# Reading a nanobody interface on a Carnobacterium DUF3006 protein

The binder covers a patch of strands and adjoining loops on a DUF3006 domain-containing protein from Carnobacterium, where hydrophobic side chains lie among polar ones. It is a nanobody, and all three of its CDR loops reach this surface. Every structure and binding effect here is computed rather than measured, and may be mistaken.

Target: MKMVLEEIEGDLARFIPDEGASFHVKKSLLPEKYQIGEVYEVTISEGQVSMIEPLKEETQERLAKMRQKRKKLLNKRKK

Starting nanobody: QVQLVESGGGLVQAGGSLRLSCAASGRTFSTQATGWFRQAPGKEREFVAAIIGVNGSTYYADSVKGRFTISRDNAKNTVYLQMNSLKPEDTAVYYCAAMVVFEQLNPEENYDYWGQGTQVTVSS

The predicted pose of the binder on its target:
Amino acid sequence: MKMVLEEIEGDLARFIPDEGASFHVKKSLLPEKYQIGEVYEVTISEGQVSMIEPLKEETQERLAKMRQKRKKLLNKRKK
Amino acid sequence: QVQLVESGGGLVQAGGSLRLSCAASGRTFSTQATGWFRQAPGKEREFVAAIIGVNGSTYYADSVKGRFTISRDNAKNTVYLQMNSLKPEDTAVYYCAAMVVFEQLNPEENYDYWGQGTQVTVSS
Repeated sequence: MKMVLEEIEGDLARFIPDEGASFHVKKSLLPEKYQIGEVYEVTISEGQVSMIEPLKEETQERLAKMRQKRKKLLNKRKK
Repeated sequence: QVQLVESGGGLVQAGGSLRLSCAASGRTFSTQATGWFRQAPGKEREFVAAIIGVNGSTYYADSVKGRFTISRDNAKNTVYLQMNSLKPEDTAVYYCAAMVVFEQLNPEENYDYWGQGTQVTVSS
């Protein structure tokens, strides 16, 4: 499942999937060099989290789409 | 700050069916998983089934696989346990429980909120 790491509060991490409710796990399950705002692949198997890995390419793709959307809005305002 | 109320328990003959309901209220948006546990007289409480909030995936104890089905209705904040092909050894008090930080589904200590329980009695 692809999710964005949105918040760290104490020992808890909150992820936001593209659809549905937030996903809450212990911060200790995060990779050592986690970054808030990045997209992660979260895998659940046998009733527990088996993997949380950063999706660096997906993160950059989403940022690029946001930059293109902003450019289109600014061009519309010139008219 | 989640309240859970079980219903649907009762007396049924072996081979019969029952459907248990777990109605949730309060801060239900924080619920990460809902599980069913059962406790027979003189035994420790044991895991039966769970459903994961984020993706709806289900998990079952080996003793109930193929006979029991866990499901949910998000509009009603209710989780169901459909129990088919009931056996006398399924006789127990059944509890629903809610987990607010996702961890392993089987250990009861990972569940933060518990219902009062509903009795299921299967006669031979």

Numbering is sequential along each chain and follows no antibody scheme. All replacements are in the binder. Each mutant is built on and compared with the current lead, initially the starting nanobody.

## The flanking contacts

Problem: Is F29S/N55D/Q104L predicted to bind worse than the current lead?

Solution: Yes, it is worse. In CDR3, leucine 104 still rests against target Q48 but cannot keep glutamine's hydrogen bond to it, and binder L105 loses its backbone bond to target G47. Position 55 loosens on target M1, and position 29 stops grazing target A21. The lost bonds may matter, but no single replacement can be blamed.

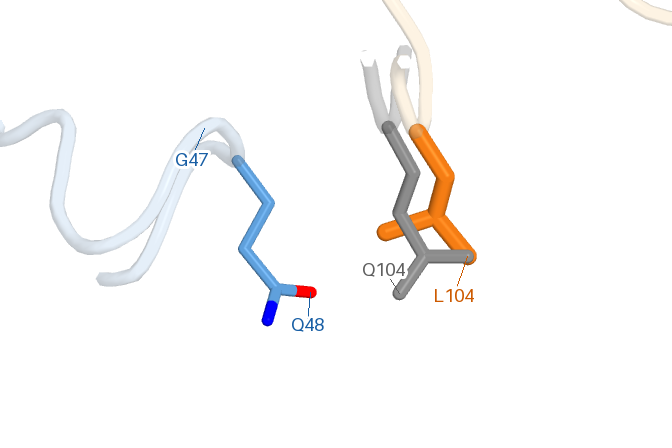
Q104L beside target G47 and Q48, with the old side chain gray, the new one orange and target residues blue. Here and below, any dashes link polar atoms that lie close in one sampled model; the text goes by what most predictions agree on, which may be fewer bonds.

Problem: Characterise the predicted binding outcome of Q32V.

Solution: Binding is greatly impaired, with no reliable pose. In CDR1, Q32 hydrogen-bonds to the backbone of target S22 and H24 and lies against F23 and H24. Valine is shorter and has no amide, so it probably cannot secure this stretch.

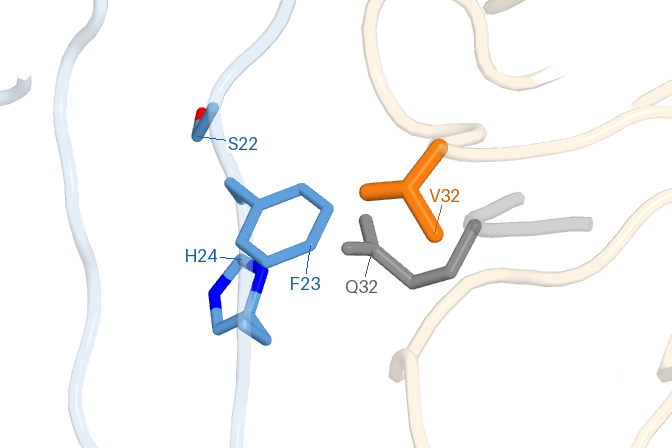
Q32V with target S22, F23 and H24.

Problem: Is L105V worth pursuing for predicted binding?

Solution: Yes, it binds better in the model and becomes the current lead. Valine keeps leucine's packing and backbone bond with target G47. Binder F102 gains contact with target V25, while binder Q104 loses its hydrogen bond to Q48. The smaller, branched side chain may help CDR3 settle.

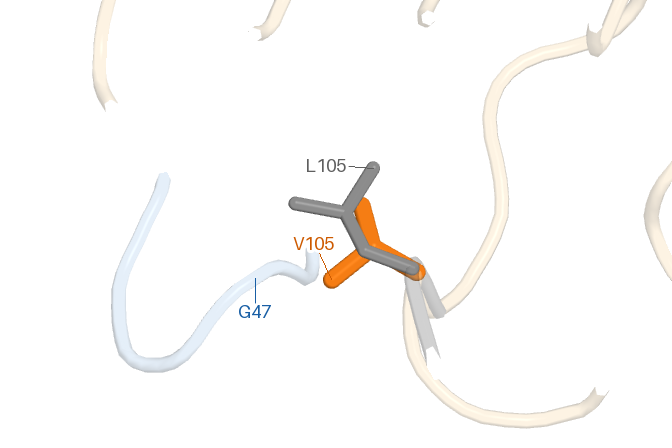
L105V with target G47.

Problem: Is V105P an expected upgrade over the current lead?

Solution: No, it is a large downgrade. Proline still touches target G47, but the backbone bond disappears, plausibly because proline has no amide hydrogen. Binder I52 also leaves target I44. Binder Q104 regains its bond to Q48, which does not compensate.

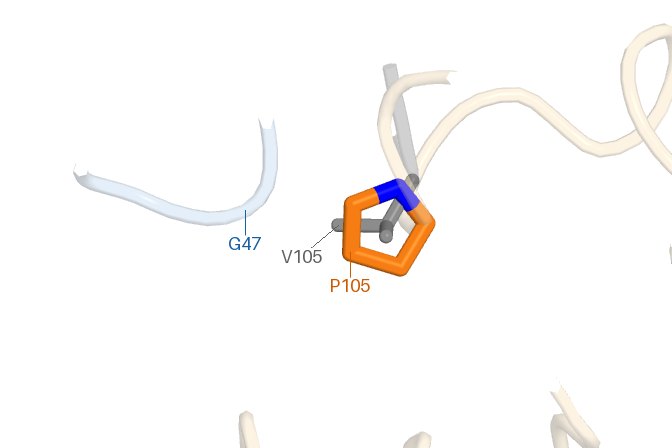
V105P with target G47.

## Around target F23

Problem: Identify the impact of V54I on predicted binding strength.

Solution: It decreases. This CDR2 position keeps its contacts with target M1, M3 and F23 and adds I44, but binder F102 loses target V25. The extra methyl group may nudge the neighbouring loop out of place.

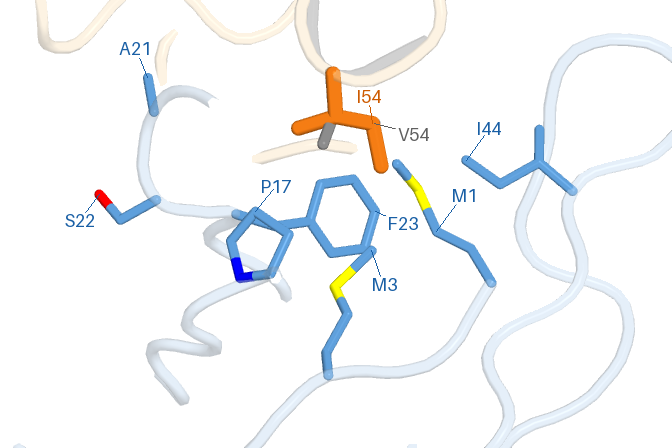
V54I among target M1, M3, F23 and I44.

Problem: Does F102V bind worse than the current lead in the model?

Solution: Yes, far worse, and its placement is uncertain. The ring of F102 nestles among target F23, V25, I44, Q48 and V49, while its backbone bonds with H24. Valine is hydrophobic too, but presumably too small to span this largely nonpolar pocket.

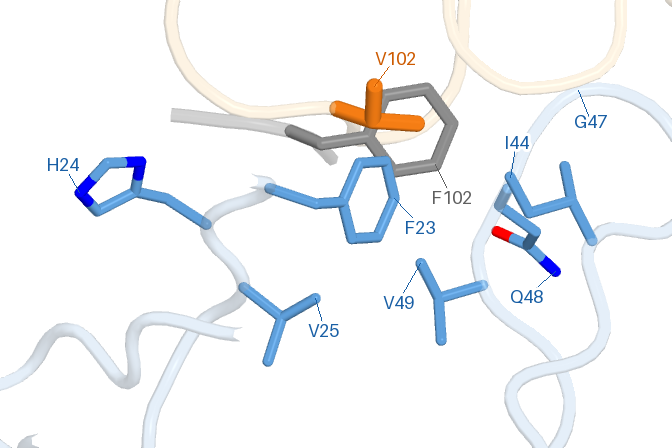
F102V among target F23, V25, I44, Q48 and V49.

Problem: What binding outcome is computed for Q32P/V101T/E103K?

Solution: Binding is severely impaired, and no dependable complex forms. Proline removes the amide that bonds to the target backbone. Threonine brings a hydroxyl toward target L12 and V25, and lysine puts positive charge where E103 meets target K26. The earlier Q32V result makes position 32 a suspect, without isolating it here.

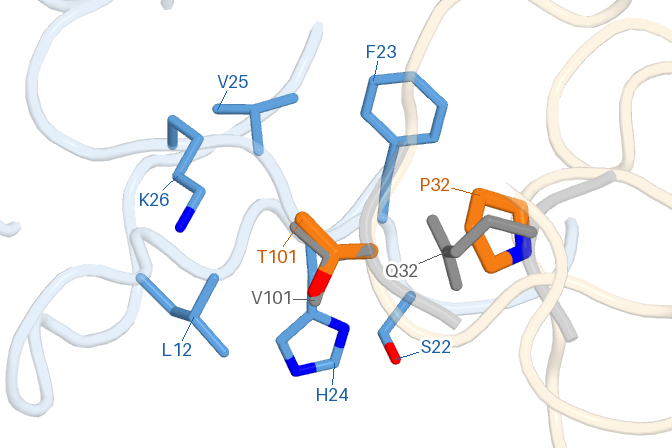
Q32P and V101T with target L12 and S22 through K26.

Problem: Do the predictions make I52Y/V54M/F102I worth pursuing?

Solution: No, it is expected to bind far worse and has no trustworthy pose. Tyrosine adds bulk near target I44, methionine lengthens the side chain facing M1, M3 and F23, and isoleucine removes the ring at 102. Crowding, an underfilled pocket or both could be responsible.

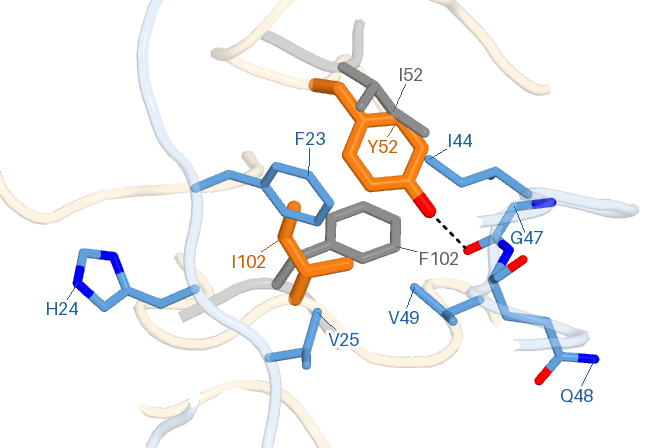
I52Y and F102I with target F23, V25, I44 and V49.

Problem: Is Q32N/N55G/V101L a predicted upgrade?

Solution: No, it is a steep downgrade, with no convincing pose. Asparagine keeps an amide at 32 but may fall short of the target backbone. Glycine removes a side chain that only brushes target M1 and I44, while leucine adds bulk against L12, V25 and K26. Their effects cannot be separated.

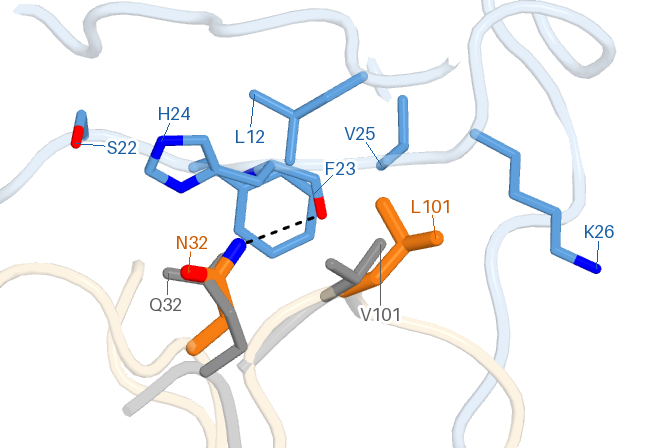
Q32N and V101L with target L12 and S22 through K26.

Problem: How does F102L affect computed binding strength?

Solution: It falls sharply. Leucine keeps target F23 and I44 but loses V25, Q48, V49 and the backbone bond with H24. Binder Q32 also loses its bond to target S22, and binder E103 leaves K26. The ring therefore seems to hold neighbouring contacts in place.

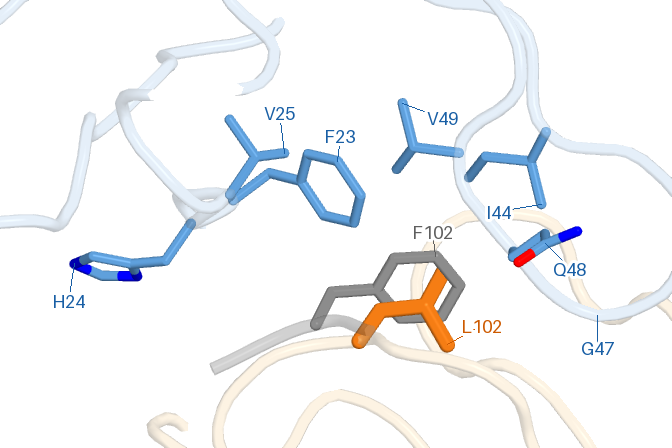
F102L among target F23, H24, V25, I44, Q48 and V49.

## Beside the target's E46–G47 loop

Problem: Is Q104N expected to bind worse than the current lead?

Solution: No, it is better and becomes the current lead. Glutamine at this stage only leans on target Q48, whereas asparagine also hydrogen-bonds to it. The shorter side chain probably positions its amide more suitably.

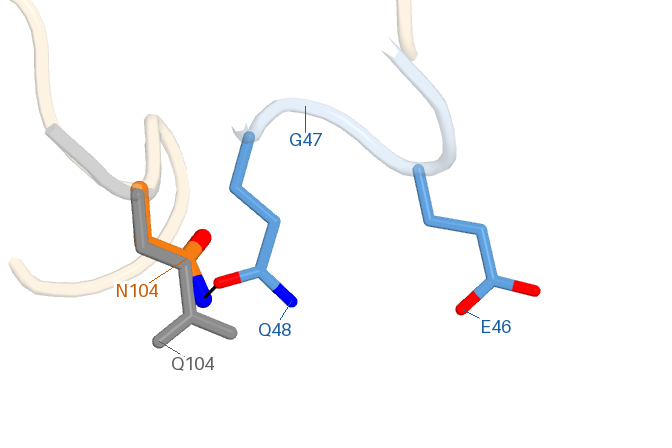
Q104N with target E46, G47 and Q48.

Problem: Characterise the modelled binding of T34V/Y59K/E103D.

Solution: Binding improves, and all three replacements carry forward. In CDR2, lysine 59 keeps tyrosine's contacts with target E46 and G47 and adds a hydrogen bond to the E46 backbone. Binder I52 also reaches G47. Aspartate 103 gives up glutamate's salt bridge to target K26 and merely skims G47, while position 34 makes no lasting contact before or after. Lysine is a plausible contributor, but its effect is not isolated.

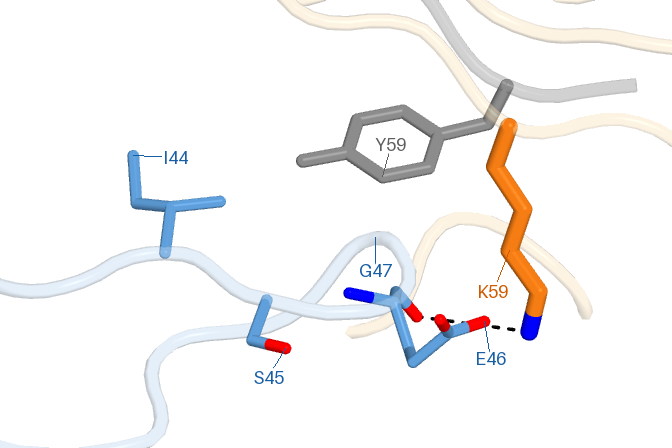
Y59K beside target I44, S45, E46 and G47.

Problem: Is F102N/D103E/N104D worth pursuing, judging by predicted binding?

Solution: No, it comes out far worse, without a credible pose. Asparagine puts a small polar group in the pocket of F102, glutamate lengthens position 103, and aspartate replaces the amide bonded to target Q48. Losing the ring could suffice, given F102V and F102L.

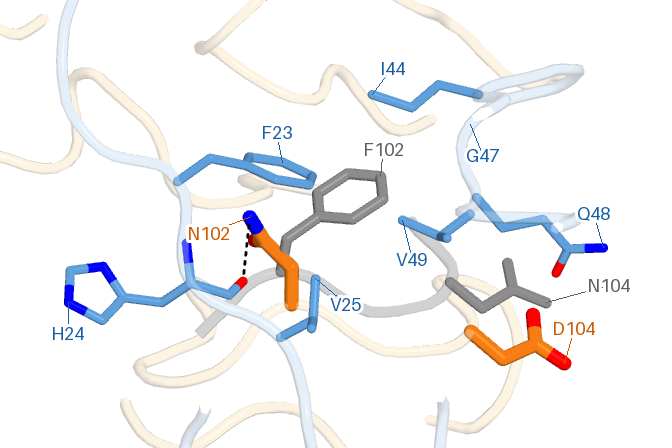
F102N and N104D with target F23, V25, I44, Q48 and V49.

## Along the target's F23–K26 strand

Problem: Is V101T an upgrade in computed binding?

Solution: No, it is a sideways move, and the current lead keeps valine. Threonine has a similar branched shape and preserves the contacts with target L12 and V25. This suggests that V101T alone does not account for the Q32P/V101T/E103K result.

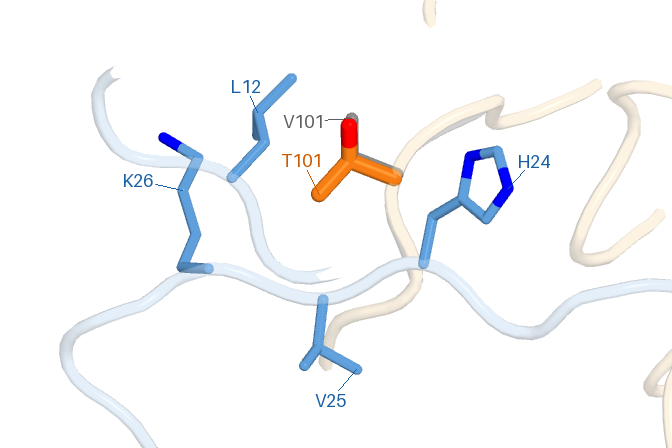
V101T with target L12, V25 and K26.

Problem: Identify the effect of F102P on expected binding strength.

Solution: It drops steeply, and the pose is unreliable. Proline removes the aromatic ring and the backbone amide hydrogen, probably compromising both the pocket contacts and the pairing with target H24.

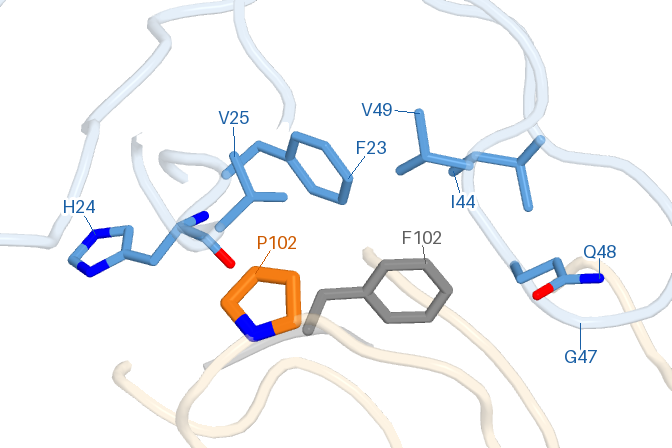
F102P laid onto the earlier design's pose, with target F23, H24, V25, I44 and V49.

Problem: Is V101S predicted to bind worse than the current lead?

Solution: Yes, it is worse. Serine gains a hydrogen bond to the backbone of target K26 but loses valine's contacts with L12 and V25. Since threonine is tolerated, the likely problem is lost bulk rather than the hydroxyl.

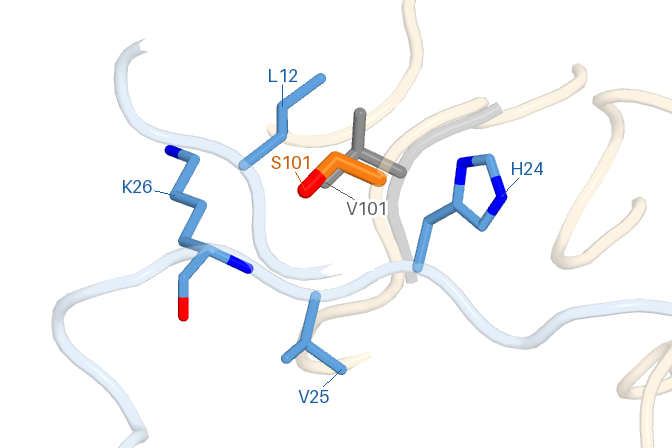
V101S with target L12, V25 and K26.

Problem: Characterise the predicted binding of F102Y.

Solution: Binding is greatly impaired. Tyrosine keeps target F23, V25, Q48, V49 and the H24 backbone bond, but loses I44. It gains L29, a backbone bond with K26, and hydrogen bonds to the backbone of G47 and V49. These contacts do not explain the drop, though burying a hydroxyl may be costly or may displace the ring.

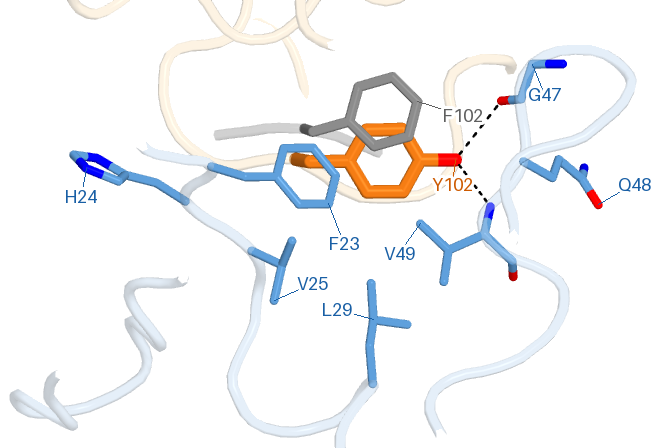
F102Y with target F23, V25, L29, G47 and V49.

## The whole interface

The best design carries T34V/Y59K/E103D/Q104N/L105V. It is predicted to bind far better than the starting nanobody, with a confidently modelled interface.

Final nanobody: QVQLVESGGGLVQAGGSLRLSCAASGRTFSTQAVGWFRQAPGKEREFVAAIIGVNGSTKYADSVKGRFTISRDNAKNTVYLQMNSLKPEDTAVYYCAAMVVFDNVNPEENYDYWGQGTQVTVSS

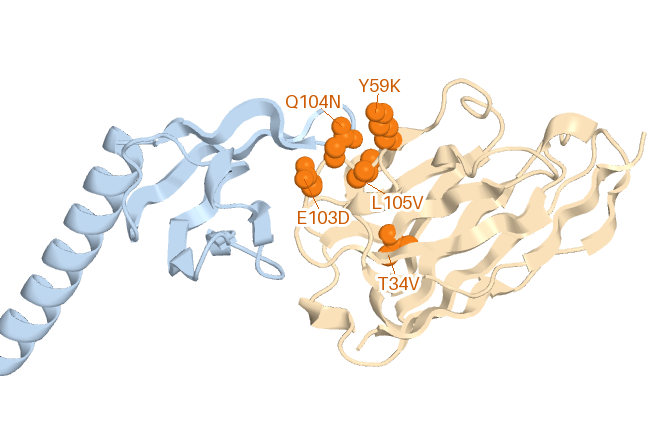
The final complex, with the target pale blue, the binder pale orange and side chains that differ from the start as orange spheres.

The predictions favor phenylalanine at binder position 102, filling the pocket of target F23, V25, I44, Q48 and V49 and pairing its backbone with H24. They also favor glutamine at 32, whose amide reaches the backbone of target S22 and H24. Every mutant altering either position fares far worse in the model.

Around these anchors, compact side chains do well: valine at 54 against target M1, M3 and F23, valine or threonine at 101 against L12 and V25, asparagine at 104 bonded to Q48, and valine at 105 with its backbone bonded to G47. Binder I52 and K59 complete the contacts with target I44, E46 and G47, though neither is tested alone.

The predictions argue against proline at 102 or 105, isoleucine at 54, serine at 101, and even a conservative replacement of F102. On this surface, added contacts appear to be worth little when they disturb the hydrophobic fit.